Antibody substitutions against Leucobacter NrdH-redoxin

Our target is NrdH-redoxin from Leucobacter, a member of a family of small, thioredoxin-like redox proteins.

Here is the target sequence: MHVDEGEAREPGTPAAELADYLPRPGSVTVFSAAWCGYCTALKAGLARAGTEVREVMIEEDPAAERIAIAANGGDWLIPTVVFSDGSIRVNPGVRGVSERLQQIDDGV

The site spans W35 and Y38, a helical stretch that includes E59, E65, R66, I69 and N72, a loop running from G73 to L77, and V90 and N91. It offers a mix of aromatic rings, acidic groups and backbone polar atoms.

Our binder is an antibody Fv, and it starts as: VH: EVQLVESGGGLVQPGGSLRLSCAASGFTFSSSYMNWVRQAPGKGLEWVSYISISGGLTYYADSVKGRFTISRDNAKNSLYLQMNSLRAEDTAVYYCARRTPLKRGPGHGPTIDYWGQGTLVTVSS VL: DIVMTQSPLSLPVTPGEPASISCRSSQSLVNNNGNNLLDWYLQKPGQSPQLLIYLADTRASGVPDRFSGSGSGTDFTLKISRVEAEDVGVYYCMQNRLPLTFGQGTRLEIK

Computed backbone of the complex, before any changes:
């Protein structure tokens, strides 16, 4: 698939800001909030699986909040997980994270 | 007791400016998402603007984008709406509205759960 | 923007009888967690709106159990099992994705 060249044309677009949150391969960035029980459970489950997590609290990070809202179609649903290839999964659970990490490792 | 008290409404000419304030008490203002919602006389509700907890992320309805600016001062428990280039169609009661994560299972976002009493803005020649 | 359409727009009801209000969205309101992002508000005469139902079916604190919400996807219903005089006002549905949008309102009146 050809991806049109797309640079950030306006301040604060999700595409322009995602680069700052890209984790290294095999790890993930999790957009989270203090009010989010699924985020707490995901972090605990990933720790048990040996997956490195960078947790970003959307209450304190406007760019992360904007990315999460865009990925959810205007909703604040978290956890929102960012992978090394720039792919995003919303509320994937530990299994969903592990499966996506394997897919990336396999080149898909 | 949660209270949201709007002020700053009044009569203004088309093209004019007005600044609305909302004083919050009875809850932790600095932990709440905030909105402005308006209601033209005899009409329904229209969402106007959103501001994040920190104040660093804002969204606007297309009808006000570029003319209105939402802001907050968490130290003063206050929400603001700066309205510029006002038009007759901006005539409405403006409500300050709190948006809070309500507990019903994890992973769902905030809902507007409390509204102030409103302040009337009239834009007329 | 997601367009919210309410029916009926005017609803005269005899006290003690049930009432039903429909709300339809132009797009699915189901989020990635399976929740319906649809809230209901009541604006009593001379008052500001108050939350009745959130997530389509969950009563807000202090709301009597004669109010119930149901529906999924694009089609939602608010029911009042036995209308009382204090239920008079305008009922709004709201979809809770940015940009937030409201239905036109349903005016409930005692006949």
């Amino acid at each position: 698939m050809h991806v049109d060249e797309g640079e950030a044309r306006e301040p604060g677009t999700p595409a322009a800001e995602l680069a700052d949150y890209l984790p290294r391969p095999g790890s993930v960035t999790v957009f989270s909030a203090a009010w989010c029980g699924y985020c707490t459970a995901l972090k605990a489950g990933l720790a048990r699986a040996g997956t490195e997590v960078r947790e970003v609290m959307i209450e304190e990070d406007p760019a992360a909040e904007r990315i999460a809202i865009a990925a959810n179609g205007g909703d604040w649903l978290i956890p929102t997980v960012v992978f090394s290839d720039g792919s995003i999964r919303v509320n994937p659970g530990v299994r969903g994270v592990s499966e996506r990490l394997q897919q990336i490792d396999d080149g898909v | 007791e949660v209270q949201l008290v709007e002020s700053g409404g009044g009569l203004v000419q088309p093209g004019g400016s007005l600044r609305l304030s909302c004083a919050a008490s009875g809850f932790t203002f600095s932990s709440s998402y905030m909105n402005w919602v308006r209601q033209a006389p005899g009409k329904g509700l229209e969402w106007v603007s959103y501001i994040s907890i920190s104040g660093g992320l804002t969204y606007y309805a297309d009808s006000v984008k570029g003319r209105f600016t939402i802001s907050r001062d968490n130290a003063k428990n206050s929400l603001y709406l700066q309205m510029n280039s006002l038009r007759a169609e901006d005539t409405a009661v403006y409500y300050c509205a709190r948006r809070t994560p309500l507990k019903r299972g994890p992973g769902h976002g905030p809902t507007i759960d409390y509204w102030g009493q409103g302040t009337l803005v009239t834009v007329s020649s | 923007d997601i367009v919210m359409t309410q029916s009926p727009l005017s609803l005269p009801v005899t006290p003690g009888e049930p009432a039903s209000i429909s709300c339809r969205s132009s797009q699915s309101l189901v989020n990635n967690n399976g929740n319906n992002l649809l809230d209901w508000y009541l604006q009593k005469p001379g008052q500001s709106p108050q939350l009745l139902i959130y997530l389509a079916d969950t009563r807000a604190s202090g709301v009597p159990d004669r109010f119930s919400g149901s529906g999924s996807g694009t089609d939602f219903t608010l029911k009042i099992s036995r209308v009382e005089a204090e239920d008079v006002g305008v009922y709004y549905c709201m979809q809770n994705r940015l940009p937030l949008t409201f239905g036109q309102g349903t005016r409930l009146e005692i006949k």

HC and LC mark the antibody's heavy-chain and light-chain residues, and everything else belongs to the target. Numbering is sequential along each chain rather than by an antibody scheme. Nothing here is measured: the structures are computer models, and every effect on binding is a prediction drawn from them. Each variant makes one substitution in the best design so far, which we call the working design, and is compared with it.

1. We begin in CDR-H3 with HC P106N, replacing a proline that rests against the target's Y38. The variant ranks higher and becomes the working design. The backbone at HC N106 now hydrogen-bonds to Y38, and LC N33 gains a hydrogen bond to the same tyrosine. Proline has no backbone NH and restricts the shape of a loop, so removing it may let this segment meet Y38 more favorably.

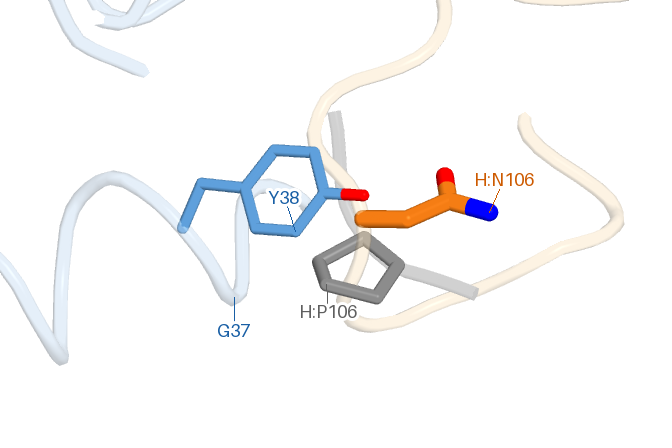
HC P106N beside target G37 and Y38, with the old side chain in gray, the new one in orange and target residues in blue. These views use one predicted model apiece and draw its polar contacts as dashes; only those that persist from model to model count as bonds in the text.

2. HC I53R changes a CDR-H2 isoleucine that lies against the target's E59. Predicted affinity is far lower, and we keep the isoleucine. The arginine does form a salt bridge with E59, but the pose shifts: HC Y50 loses its hydrogen bond and packing with W76, and HC Y33 loses its hydrogen bond to W35. Accommodating the longer side chain seems to cost more at the tryptophans than the charge pair returns.

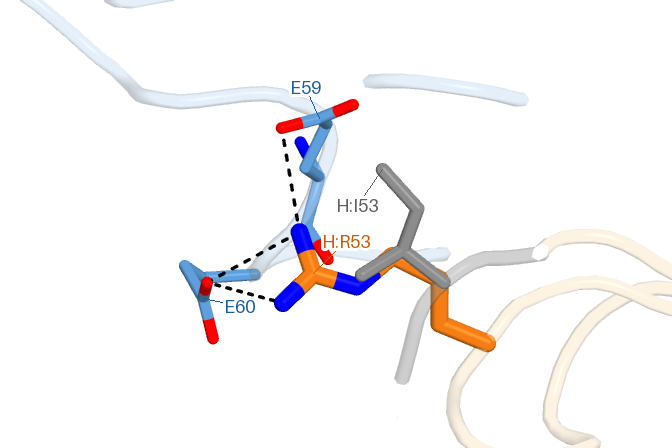
HC I53R with target E59 and E60.

3. Back in CDR-H3, HC G105L adds a side chain at a glycine that has no consistent contact with the target. The modelled interface deteriorates sharply, so the glycine stays. Leucine finds no lasting contact either, and three hydrogen bonds disappear: HC Y33 to W35, HC Y50 to W76, and LC N32 to N72. The damage appears indirect, perhaps because the loop needs a backbone conformation that glycine adopts easily and leucine does not.

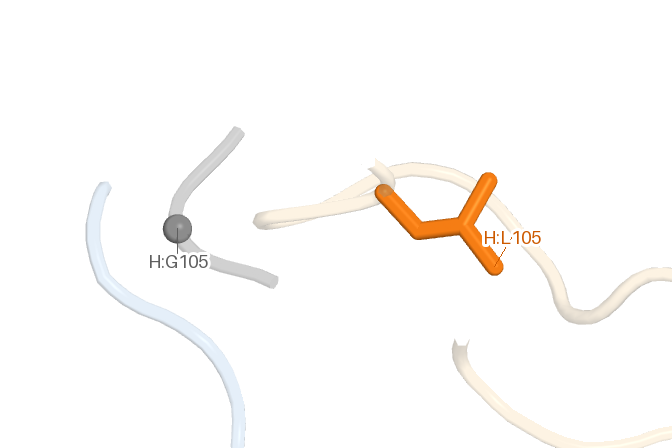
HC G105L, with the old binder overlaid on the new pose and no target residue near enough to draw.

4. HC G107N alters another glycine in that loop, one that only grazes Y38, L77 and I78. The variant ranks about level with the working design and is not adopted. The asparagine settles against Y38, while LC N33 gives up its hydrogen bond to that residue. This looks like one contact traded for another.

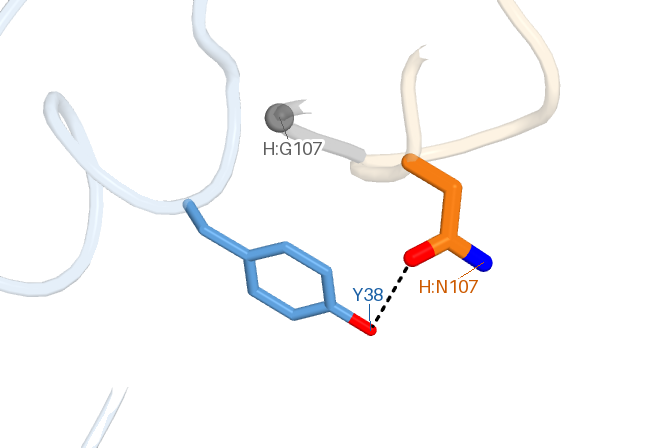
HC G107N near target Y38, with the old binder overlaid on the new pose.

5. Near the base of CDR-H3, HC R99F replaces an arginine that leans on the target's W76. This substitution is predicted to improve binding, and we carry it forward. Phenylalanine contacts the same tryptophan, with no other change in partners. A plausible reading is that a broad, rigid ring matches the indole surface while avoiding the cost of partly burying a charge.

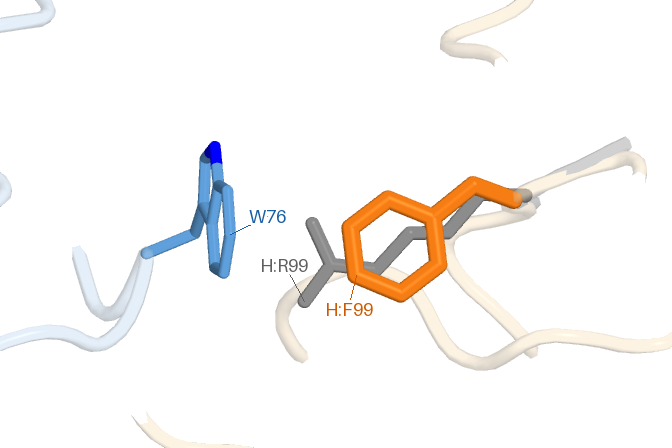
HC R99F with target W76.

6. Over in CDR-L1, LC L37S changes a leucine that sits against the target's D75. It is expected to reduce affinity greatly, and leucine remains. Serine makes a hydrogen bond to D75, and HC Y33 gains packing on W35, but LC N33 loses both its hydrogen bond and its packing with Y38. The leucine's bulk may help position this light-chain loop, a job that a small polar side chain cannot do even when it pairs with the aspartate.

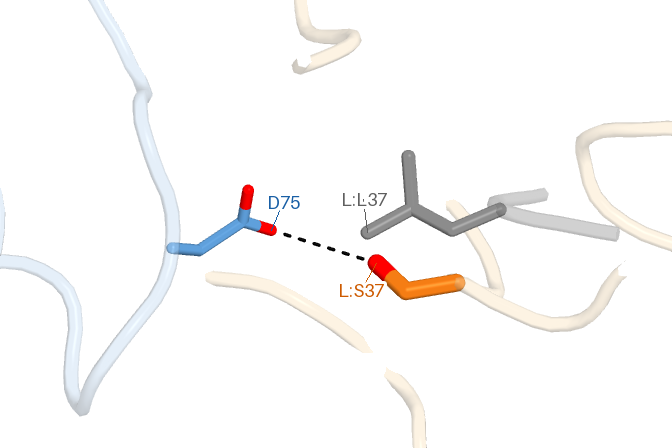
LC L37S with target D75.

7. HC G109Y places a large ring in CDR-H3, where the glycine only brushes W35 and W76. The modelled interface improves, and this variant becomes the working design. The tyrosine itself makes just glancing contact with Y38 and L77, and the gains lie elsewhere. HC H108 now packs against W35 and hydrogen-bonds to its backbone, and HC Y33 also packs there, although HC N106 loses contact with G37. The ring probably acts by shaping the loop so that its neighbors fit better.

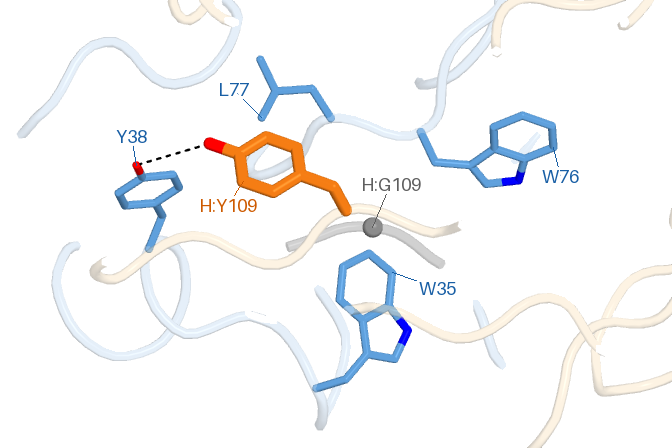
HC G109Y with target W35, Y38, W76 and L77.

8. At the same position, HC Y109R exchanges that light contact with Y38 and L77 for a positively charged side chain. Predicted affinity is lower, so we retain tyrosine. The arginine reaches D75 and forms a salt bridge, while LC R97 loses its own bridge to D75 and HC H108 loses its hydrogen bond to the G37 backbone. New hydrogen bonds from LC N31 to D75 and from LC R97 to the N72 backbone evidently do not compensate. The two arginines may be competing for one aspartate.

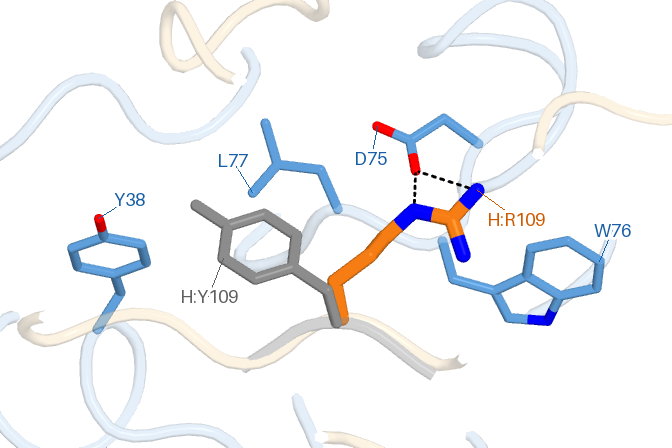
HC Y109R with target Y38, D75, W76 and L77.

9. Next door, HC H108I replaces the histidine that lies against W35 and hydrogen-bonds to the backbone of W35 and G37. The variant ranks far lower and is set aside. Its placement on the target is too uncertain for us to read new contacts. Isoleucine has neither a flat ring nor side-chain hydrogen-bonding groups, and either loss could matter here.

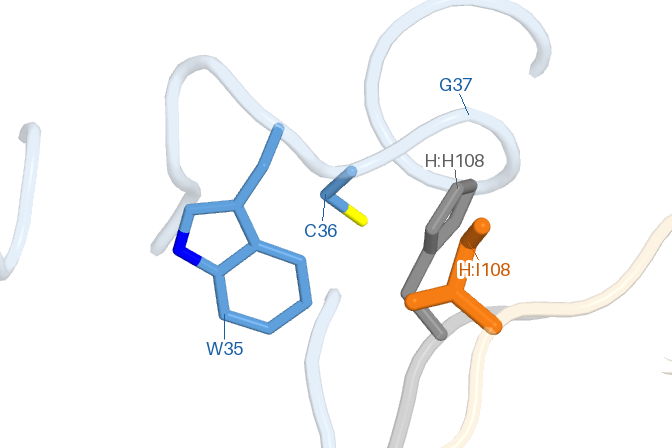
HC H108I with target W35, C36 and G37.

10. HC F99V puts a smaller hydrophobic residue in place of the phenylalanine that contacts W76. It is predicted to impair binding severely, and phenylalanine stays. Valine has no stable contact with the target. HC Y33 picks up W76 and the light chain gains hydrogen bonds to D75 and N72, but LC N33 lets go of Y38 and HC H108 loses its bond to G37. Arginine and phenylalanine both reach W76, so this position seems to need reach first, with hydrophobicity alone being insufficient.

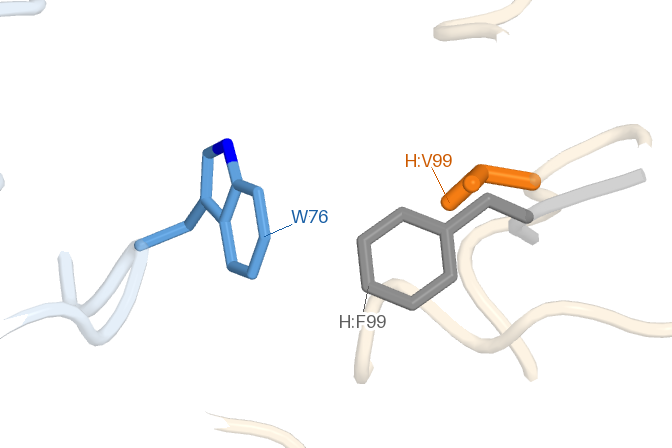
HC F99V with target W76.

11. HC Y109F removes the hydroxyl from the tyrosine that skims Y38 and L77. Predicted affinity is essentially unchanged, and the working design keeps tyrosine. Phenylalanine touches the same two residues just as lightly. Since both rings fare better than glycine or arginine, the useful feature is probably the aromatic shape, with little contribution from the hydroxyl.

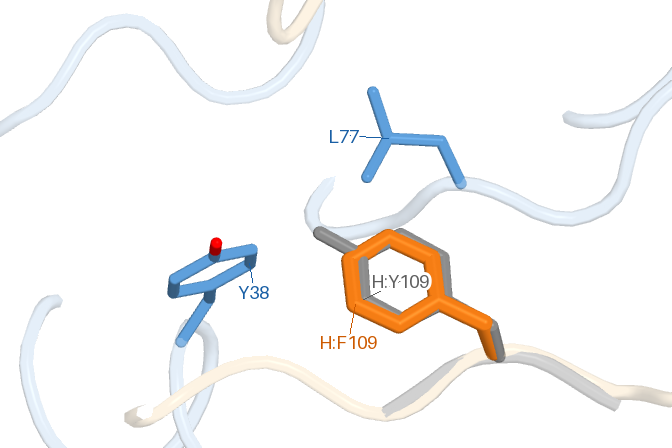
HC Y109F with target Y38 and L77.

12. We return to HC I53R, now with HC F99 and HC Y109 in place and the isoleucine still against E59. Once again the variant ranks far lower and is dropped. This time arginine forms salt bridges with both E59 and E60, yet HC Y33 loses its packing on W35 and HC H108 its bond to the G37 backbone. In both backgrounds, then, pairing with this acidic patch comes with lost contacts around W35, which may outweigh the exposed salt bridges.

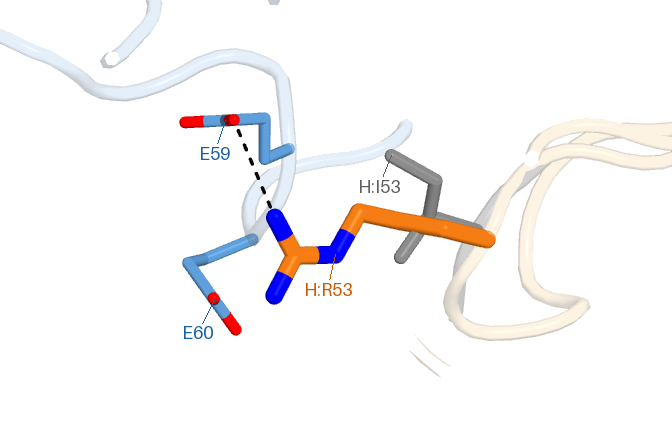
HC I53R near target E59 and E60, with the old binder overlaid on the new pose.

13. In CDR-L1, LC N33W replaces an asparagine that hydrogen-bonds to Y38 and N91 and packs against Y38 and L77. This is expected to reduce affinity, so asparagine is retained. Tryptophan preserves the contacts with Y38 and L77 but merely rests against N91, and HC Y59 loses touch with I69. A compact amide seems better suited to linking two polar partners, and the larger ring may also nudge the antibody out of place.

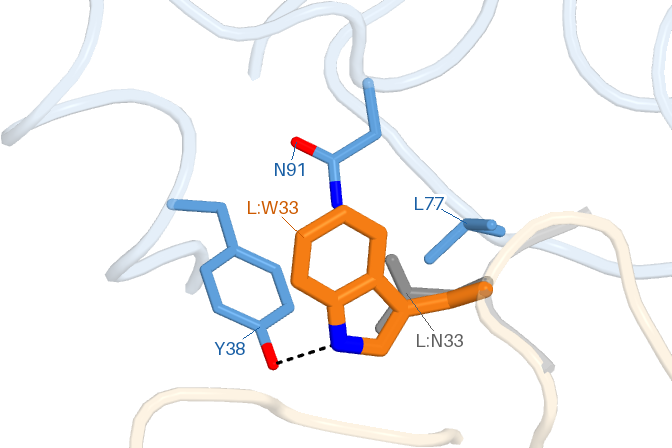
LC N33W with target Y38, L77 and N91.

14. HC P110L changes a CDR-H3 proline that contacts both W35 and W76. The modelled interface is about as good as before, and we stay with proline. Leucine touches both tryptophans, and LC L100 gains contact with W76, while HC N106 loses its packing on Y38 and HC H108 its bond to G37. Either nonpolar side chain appears to serve, with the gains and losses roughly cancelling.

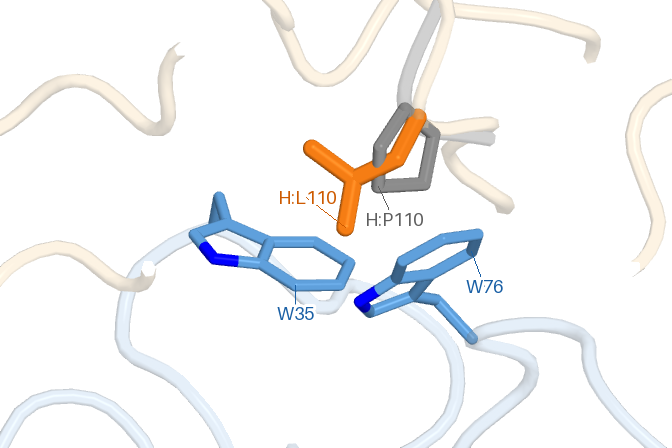
HC P110L with target W35 and W76.

15. In CDR-H2, HC Y50I replaces a tyrosine that packs against W76 and hydrogen-bonds to both W76 and E65. Predicted affinity is much lower, and the substitution is rejected. Isoleucine still touches W76 but can make neither hydrogen bond. HC Y33 abandons W35 for E65 and W76, and HC N106 loses its packing on Y38. It looks as though HC Y33 fills the vacancy at the expense of its own role.

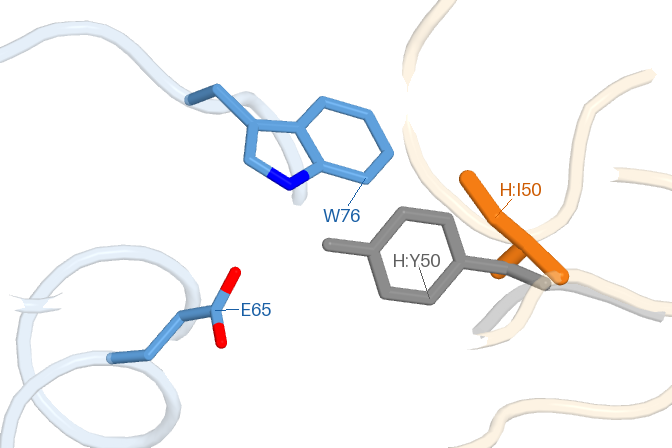
HC Y50I with target E65 and W76.

The best design overall is variant 7, which combines HC P106N, HC R99F and HC G109Y, all in CDR-H3. It ranks far higher than the starting antibody, and its interface is modelled with confidence.

Its sequence is: VH: EVQLVESGGGLVQPGGSLRLSCAASGFTFSSSYMNWVRQAPGKGLEWVSYISISGGLTYYADSVKGRFTISRDNAKNSLYLQMNSLRAEDTAVYYCARFTPLKRGNGHYPTIDYWGQGTLVTVSS VL: DIVMTQSPLSLPVTPGEPASISCRSSQSLVNNNGNNLLDWYLQKPGQSPQLLIYLADTRASGVPDRFSGSGSGTDFTLKISRVEAEDVGVYYCMQNRLPLTFGQGTRLEIK

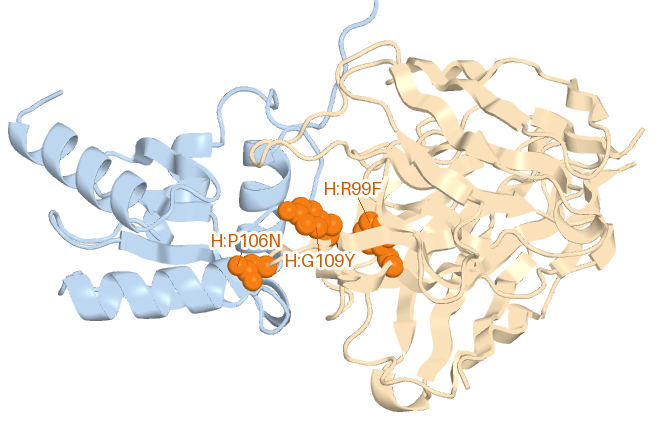
The final complex, with the target in pale blue, the antibody in pale orange and side chains that differ from the start as orange spheres.

So what does this target want? The predictions favor a binder that holds both tryptophans at once. At W76, they favor a large aromatic at HC 99 and a tyrosine at HC 50, whose hydroxyl can also engage E65. At W35, they favor keeping HC Y33 and HC H108, rings that can both pack and hydrogen-bond, with proline or leucine at HC 110 touching both tryptophans.

Around that core, the models prefer asparagine to proline at HC 106, a small amide at LC 33 to link Y38 and N91, and leucine's bulk at LC 37. Glycine at HC 105 and an aromatic at HC 109 also matter, apparently through loop shape. LC R97 and LC L98 hold the loop around G74 and D75, though neither is tested by substitution.

The predictions argue against shrinking the aromatic side chains, enlarging HC G105 or LC N33, and chasing the target's acidic residues. Arginine at HC 53 or HC 109 and serine at LC 37 each make the polar contact we might hope for, yet each lowers predicted affinity. A new contact here has to be weighed against what it disturbs at W35, Y38 and W76.